# Designing a minibinder against a Burkholderiales helix-turn-helix protein

This site asks a binder to cover shallow, nonpolar helical surface while accommodating the arginines, lysines and amides around it. The target is a helix-turn-helix protein from Burkholderiales, possibly a single domain of it, and the binder is an 81-residue helical miniprotein. All structures and effects on binding are computed, not measured.

Target sequence: MKERPSPRKGSPSAESKRHFAGTDNPRHLRIINALQVRPRPREDVDRISGASNGPELIAELRRRGLDVPCSRTPCIDKDGFEVLRGIYHLTDSDKARLCAWLARRAKGGRP

Starting design: SKEEILKEYFELFKKQHSKEDQEYMDKHGVVEEMLKEYQKVYEGFSEKELLNYLEKTNRILFGSVSEEDFKFLKRELKKLQ

Here is the predicted structure of the unmutated complex.
Amino acid sequence: MKERPSPRKGSPSAESKRHFAGTDNPRHLRIINALQVRPRPREDVDRISGASNGPELIAELRRRGLDVPCSRTPCIDKDGFEVLRGIYHLTDSDKARLCAWLARRAKGGRP
Amino acid sequence: SKEEILKEYFELFKKQHSKEDQEYMDKHGVVEEMLKEYQKVYEGFSEKELLNYLEKTNRILFGSVSEEDFKFLKRELKKLQ
């Protein structure tokens, strides 16, 4: 057992994801607002983005510090078979990061 | 009070969504959860600072609350002070 002390507990990138870096992209903001209401299937995210690039916009939000997991939820297709459907949502941590970001933005004068 | 301001803002946010979305928010306590998060972060804000913050964020988050509804909120909250 050579020095492998703790796992990657001290990774700087892991700590940086504790806050949301923010965005000025209107498509990001519309997706965020929709997810604050409820979990959304991928087709809703694509519709909100307006260009069938919803997954790319989600990836951008993740790089900026949100988690936005995609849960696989069973549903019944038209033939009666159970299939898995991707549903995006905001975690409690995501919601807290968003709230803190908006507060910093208001205090800092940056929209 | 700040709690009243936040509550009215998030109620207006809710009302701008479909009836189905509003029912979801009511069933799962979405507005109450938002209130808890905002109250924690803005504990040190004055009411004026909070109204300015909501106005700034509202203009950024298109469709969050209409400008007409937000102006109405500001007028009604001034009456309560």

The starting design is the first running best. Edited positions always belong to the binder.

## 1. E37→D and L61→F

The predicted verdict on E37→D with L61→F is neutral for binding. In helix 3, position 37 trades a faint touch on target A96 and C99 for contact with target K95. In helix 4, phenylalanine keeps leucine's contacts with target L29 and L102 and adds I32, so this nonpolar patch seems to have room for a ring. Neither edit is kept.

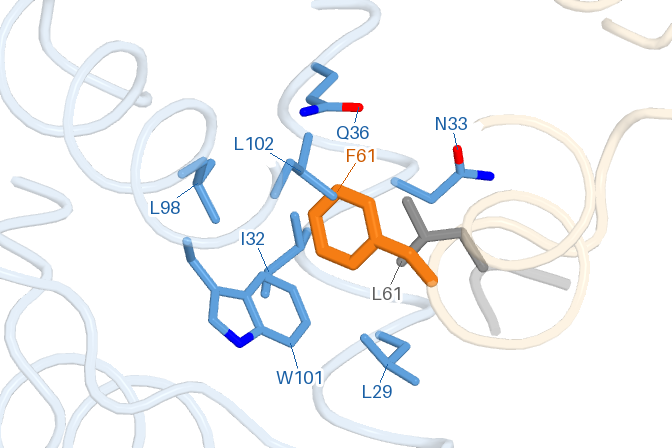
L61→F beside target L29, I32 and L102, with the old side chain gray, the new one orange and target residues blue. Only one of the repeated predictions is pictured each time, with dashes for its possible hydrogen bonds; the discussion ignores those that don't recur across predictions.

## 2. Y24→K and L61→I

After Y24→K and L61→I, predicted binding is far worse than that of the running best, and the complex cannot be placed reliably. Y24, in helix 2, lies against target R38 and P39. Lysine plausibly hurts by replacing a flat ring with positive charge beside an arginine, though isoleucine's branching may also fit poorly against target L29 and L102.

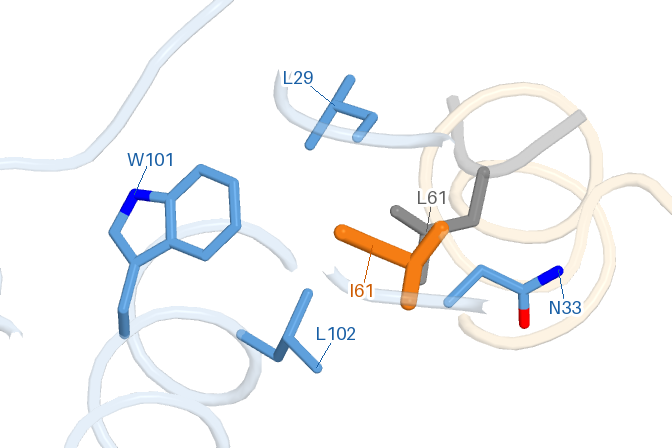
L61→I near target L29, N33 and L102.

## 3. Y24→E, L61→F and F62→Y

There is reason to expect that Y24→E, L61→F and F62→Y together make binding much weaker. No dependable pose emerges. L61→F is tolerated in candidate 1 and F62 only grazes target N33, so suspicion falls on position 24. A charge that complements target R38 may be no substitute for the ring.

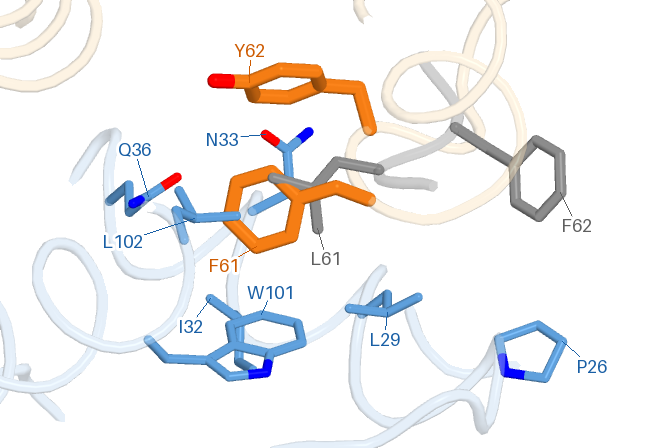
L61→F and F62→Y near target P26, L29, I32 and N33.

## 4. Y42→F and K56→M

When Y42→F and K56→M are introduced, the modelled complex is weaker. In helix 3, phenylalanine still meets target A103 but lacks the hydroxyl that hydrogen-bonds to the backbone of target C99 and A103. Methionine, in helix 4, settles against target R105 and A106, where lysine has little contact. Binder E20 also loses its salt bridge to target R38, and binder T57 leaves target L102. The lost polar bonds may outweigh the new nonpolar contact.

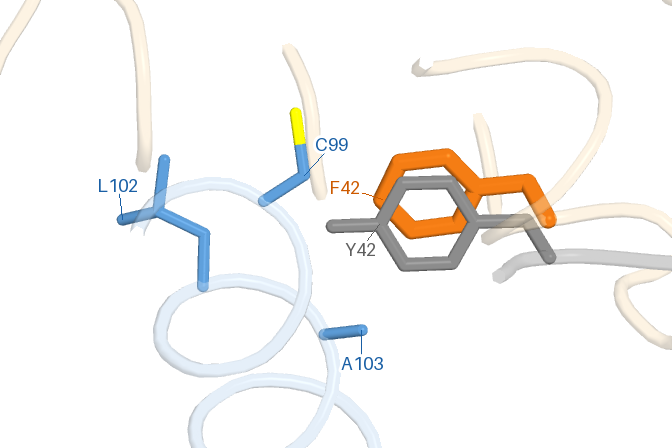
Y42→F beside target C99, L102 and A103.

## 5. E33→F and V41→L

E33→F with V41→L is predicted to be strongly destabilizing for binding, leaving the binder's placement uncertain. Both sit in helix 3. Phenylalanine cannot form E33's salt bridge with target K95, although it removes a like charge near target D92. Leucine adds branched bulk where valine meets target C99. Either edit could be responsible.

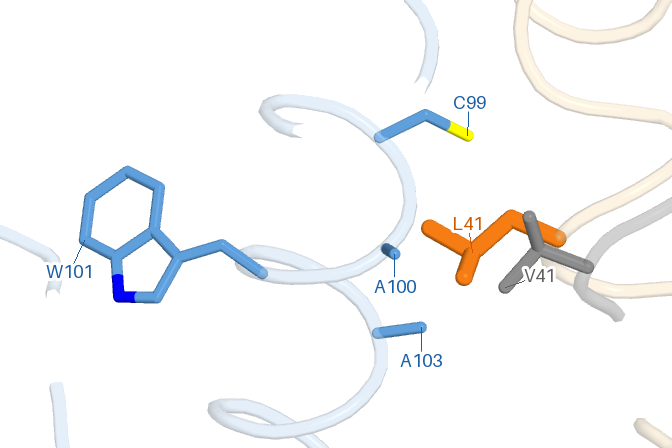
V41→L, overlaid on the earlier design's pose, near target C99, A100 and A103.

## 6. F45→G and K56→Q

Predicted binding after F45→G and K56→Q is on par with that of the running best. Glycine gives up the loop's contact with target K107, while glutamine rests on target A106. Either F45 contributes little or the edits offset each other. Neither is carried forward.

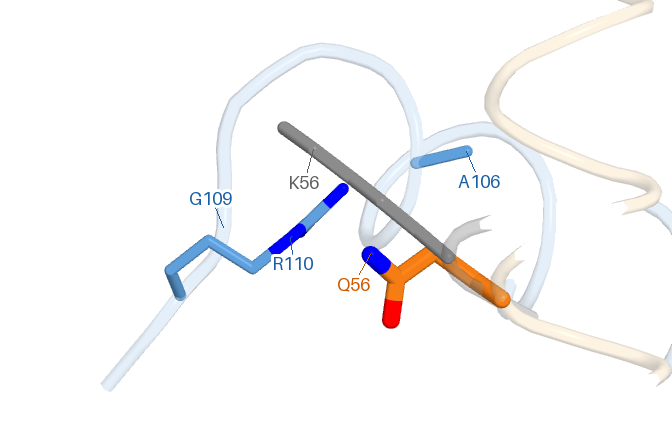
K56→Q near target A106, G109 and R110.

## 7. Y24→R and Y38→T

Y24→R together with Y38→T is expected to weaken binding greatly, and no trustworthy pose results. The edits strip one ring from target R38 and P39 and another, in helix 3, from target C99. Every charged replacement of Y24 so far accompanies a large loss, though always alongside other edits.

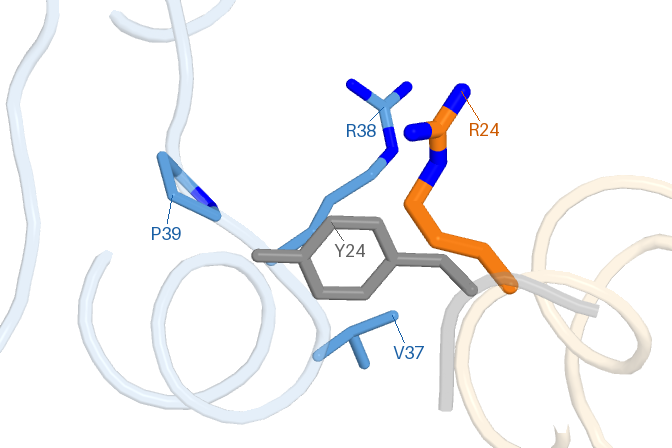
Y24→R beside target V37, R38 and P39.

## 8. E37→V and T57→S

With E37→V and T57→S, the modelled complex is about as tight as before. Valine reaches target K95, as aspartate does in candidate 1. Serine preserves helix 4's contact with target L102, suggesting that threonine's methyl is dispensable. Binder K56 and I60 pick up target A106 and L102 respectively, without evident benefit. The starting design stays.

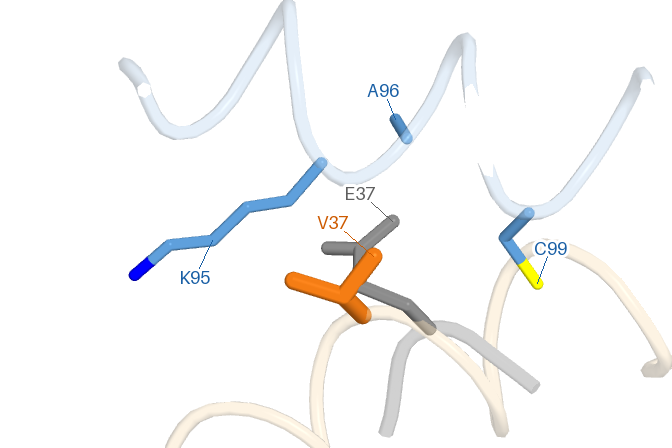
E37→V near target K95, A96 and C99.

## 9. H17→Y and V41→Q

The predicted verdict on H17→Y with V41→Q is stabilizing for binding. Tyrosine, in the loop after helix 1, keeps histidine's contact with target V37 and may cover it more fully. The longer glutamine extends from target C99 to A100, while binder Y53 shifts from target L102 to K107. Neither edit can be credited alone, and both enter the running best.

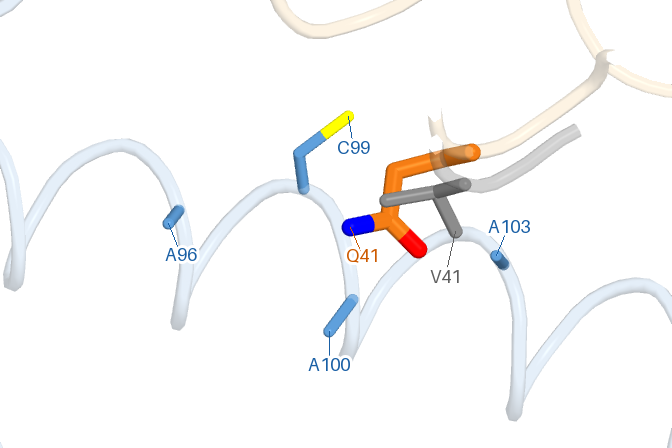
V41→Q near target C99, A100 and A103.

## 10. E37→L, Q41→R and F62→N

After E37→L, Q41→R and F62→N, predicted binding is better than that of the running best. Leucine spans target K95, A96 and C99, a surface of small side chains and lysine methylenes that plausibly favors it over glutamate. Arginine adds target A103, while asparagine only brushes target P26 and L29. Binder K56 gains a hydrogen bond to the backbone of target A106, and binder F45 leaves target K107. All three edits are carried forward.

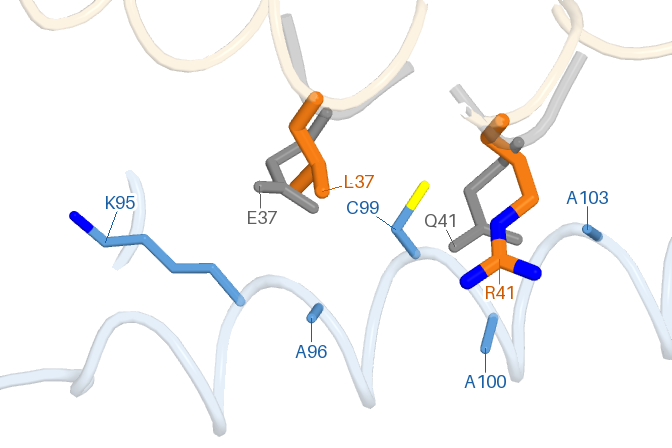
Q41→R and E37→L along target K95, A96, C99, A100 and A103.

## 11. Y53→I, K56→T and I60→V

There is reason to expect that Y53→I, K56→T and I60→V make binding much weaker. The model finds no convincing arrangement. All three shrink side chains on helix 4, which in the running best covers target W101, L102 and R105 through K107. Threonine probably cannot reach lysine's hydrogen-bond partner, and the added β-branching may strain the helix.

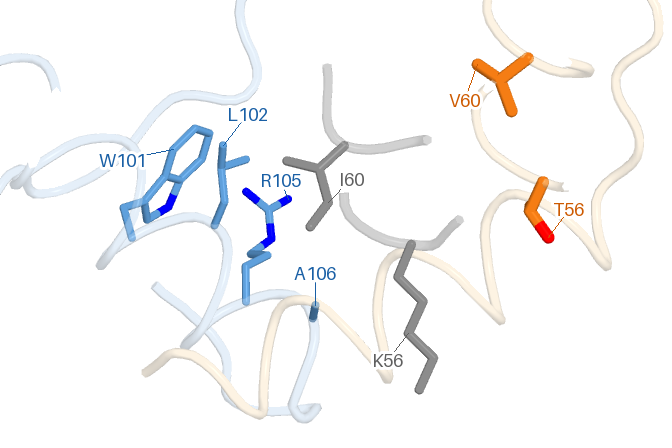
I60→V and K56→T, overlaid on the earlier design's pose, near target W101, L102, R105 and A106.

## 12. Y53→I and L61→F

When Y53→I and L61→F are introduced, the predicted complex is essentially no different. Isoleucine keeps target A106 but loses K107. Phenylalanine spreads over target L29, I32, N33 and L102, but the backbone hydrogen bond from position 61 to target N33 disappears. Y53→I is evidently tolerable here, which points toward K56→T or I60→V in candidate 11. The running best is unchanged.

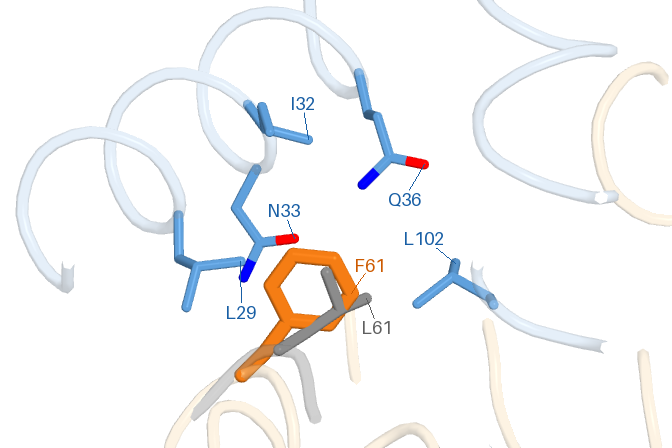
L61→F among target L29, I32, N33 and L102.

## 13. M34→P and L61→M

M34→P with L61→M is computed to be strongly destabilizing for binding. Methionine at 61 retains leucine's interactions and adds target L29 and I32. Proline, however, abandons M34's contact with target Q36, and binder R41 and Y42 both come away from target A103. Distortion of helix 3 is the likelier cause, since proline lacks the amide hydrogen a helix needs.

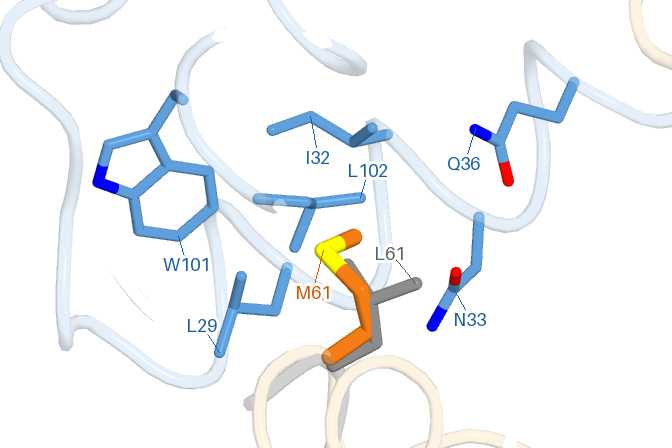
L61→M near target L29, I32, N33 and L102.

## 14. F13→Y, Y42→F and L61→I

Predicted binding after F13→Y, Y42→F and L61→I is far worse than that of the running best. In helix 1, tyrosine leaves target V37 and hydrogen-bonds to target N33 and Q36. Isoleucine keeps the backbone bond to target N33 but loses L102, and binder I60 slips from target W101 and A106 toward L29. Position 42 still meets target A103, and here has no hydrogen bond to lose. The new polar bonds apparently fail to repay the lost nonpolar cover.

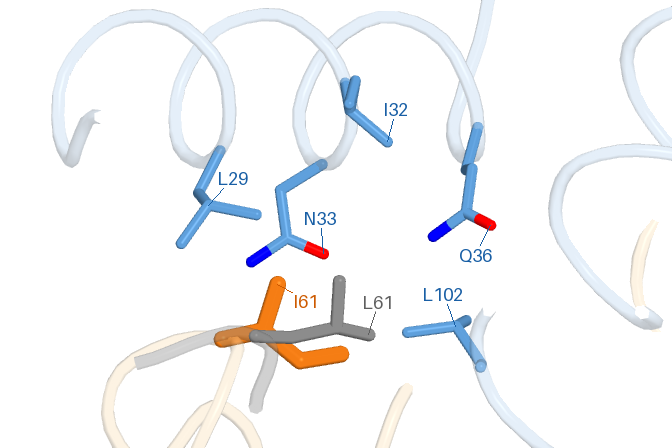
L61→I near target L29, N33 and L102.

## 15. Y17→H and I60→A

Y17→H together with I60→A is expected to make binding weaker. Histidine still meets target V37, but alanine is too short to replace isoleucine against target W101, L102, R105 and A106. Binder L61 loses its bond to target N33, which binder S64 now engages. The vacated space is a plausible cause, although the reversal at 17 may contribute.

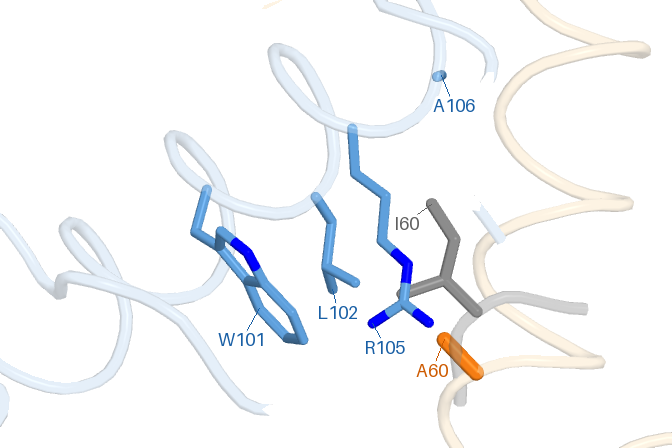
I60→A facing target W101, L102, R105 and A106.

## 16. F13→L, D21→A and K56→E

With F13→L, D21→A and K56→E, the modelled complex is much weaker and its geometry is unresolved. Alanine, in helix 2, cannot make aspartate's salt bridges with target R38 and R40, an obvious potential cost. Leucine also offers target V37 less surface, and glutamate cannot donate lysine's hydrogen bond to the backbone of target A106, so the blame cannot be apportioned.

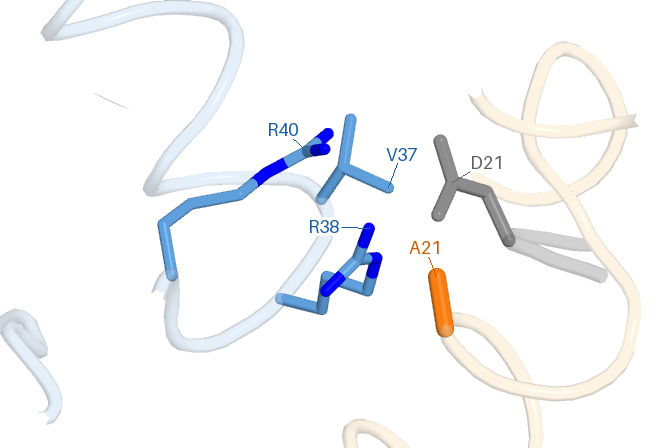
D21→A beside target V37, R38 and R40.

## 17. R41→Q and N62→F

The predicted verdict on R41→Q with N62→F is stabilizing for binding. Glutamine holds target C99 and A103, and the restored phenylalanine lies against target N33, as binder Y17 now does. Some contacts lapse, including binder K56's hydrogen bond and binder M34's touch on target Q36, so contacts only partly explain the gain.

Both edits are kept. The result differs from candidate 9 only by E37→L, which isolates that leucine as a predicted improvement.

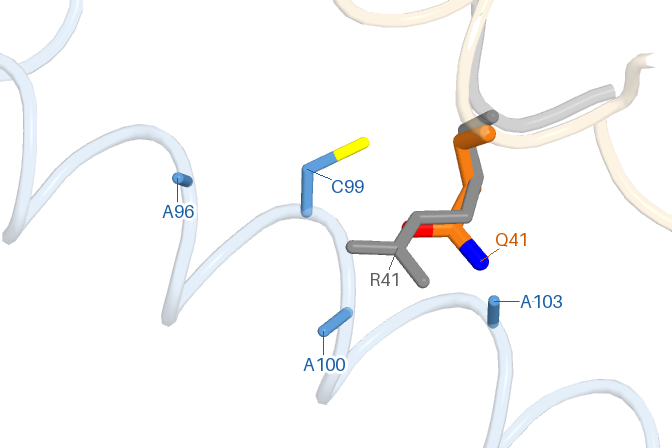
R41→Q near target C99, A100 and A103.

## What this target wants from a binder

Candidate 17 is the overall best, carrying H17→Y, E37→L and V41→Q. Its predicted binding is far better than the starting design's, and its interface is modelled with confidence.

Final design: SKEEILKEYFELFKKQYSKEDQEYMDKHGVVEEMLKLYQKQYEGFSEKELLNYLEKTNRILFGSVSEEDFKFLKRELKKLQ

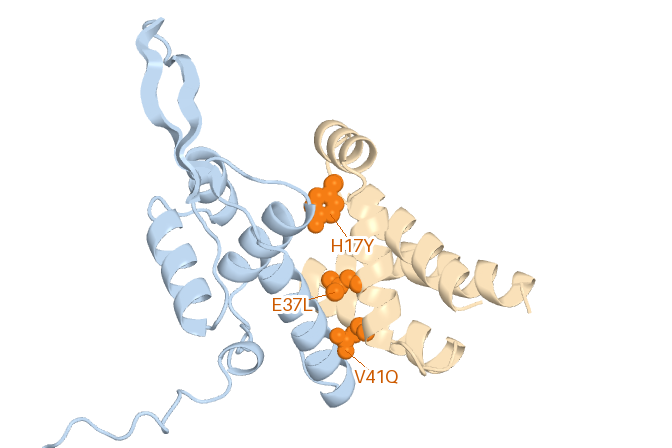
The final complex, with the target pale blue, the binder pale orange and side chains that differ from the start as orange spheres.

Around target V37, the predictions favor nonpolar and aromatic cover from binder F13, Y17 and M25, with Y17 also hydrogen-bonding to the backbone of target N33. Beside that patch, they favor an acid at binder 21 for target R38 and R40, and a ring at binder 24 over target R38 and P39.

Along target K95 to A103, they favor leucine at binder 37, where the shorter aspartate and valine bring no evident gain, glutamine at 41, and tyrosines at 38 and 42. On helix 4, they favor a full-sized hydrophobe at 60 and leucine or phenylalanine at 61 against target L102, with F62 beside target N33. Binder positions 45, 53 and 57 appear more forgiving.

The predictions argue against charge at binder 24, loss of the acid at 21, proline in helix 3, smaller residues at 60, isoleucine at 61, and trading nonpolar cover for hydrogen bonds. Each of these cautions is an inference from candidates carrying several edits.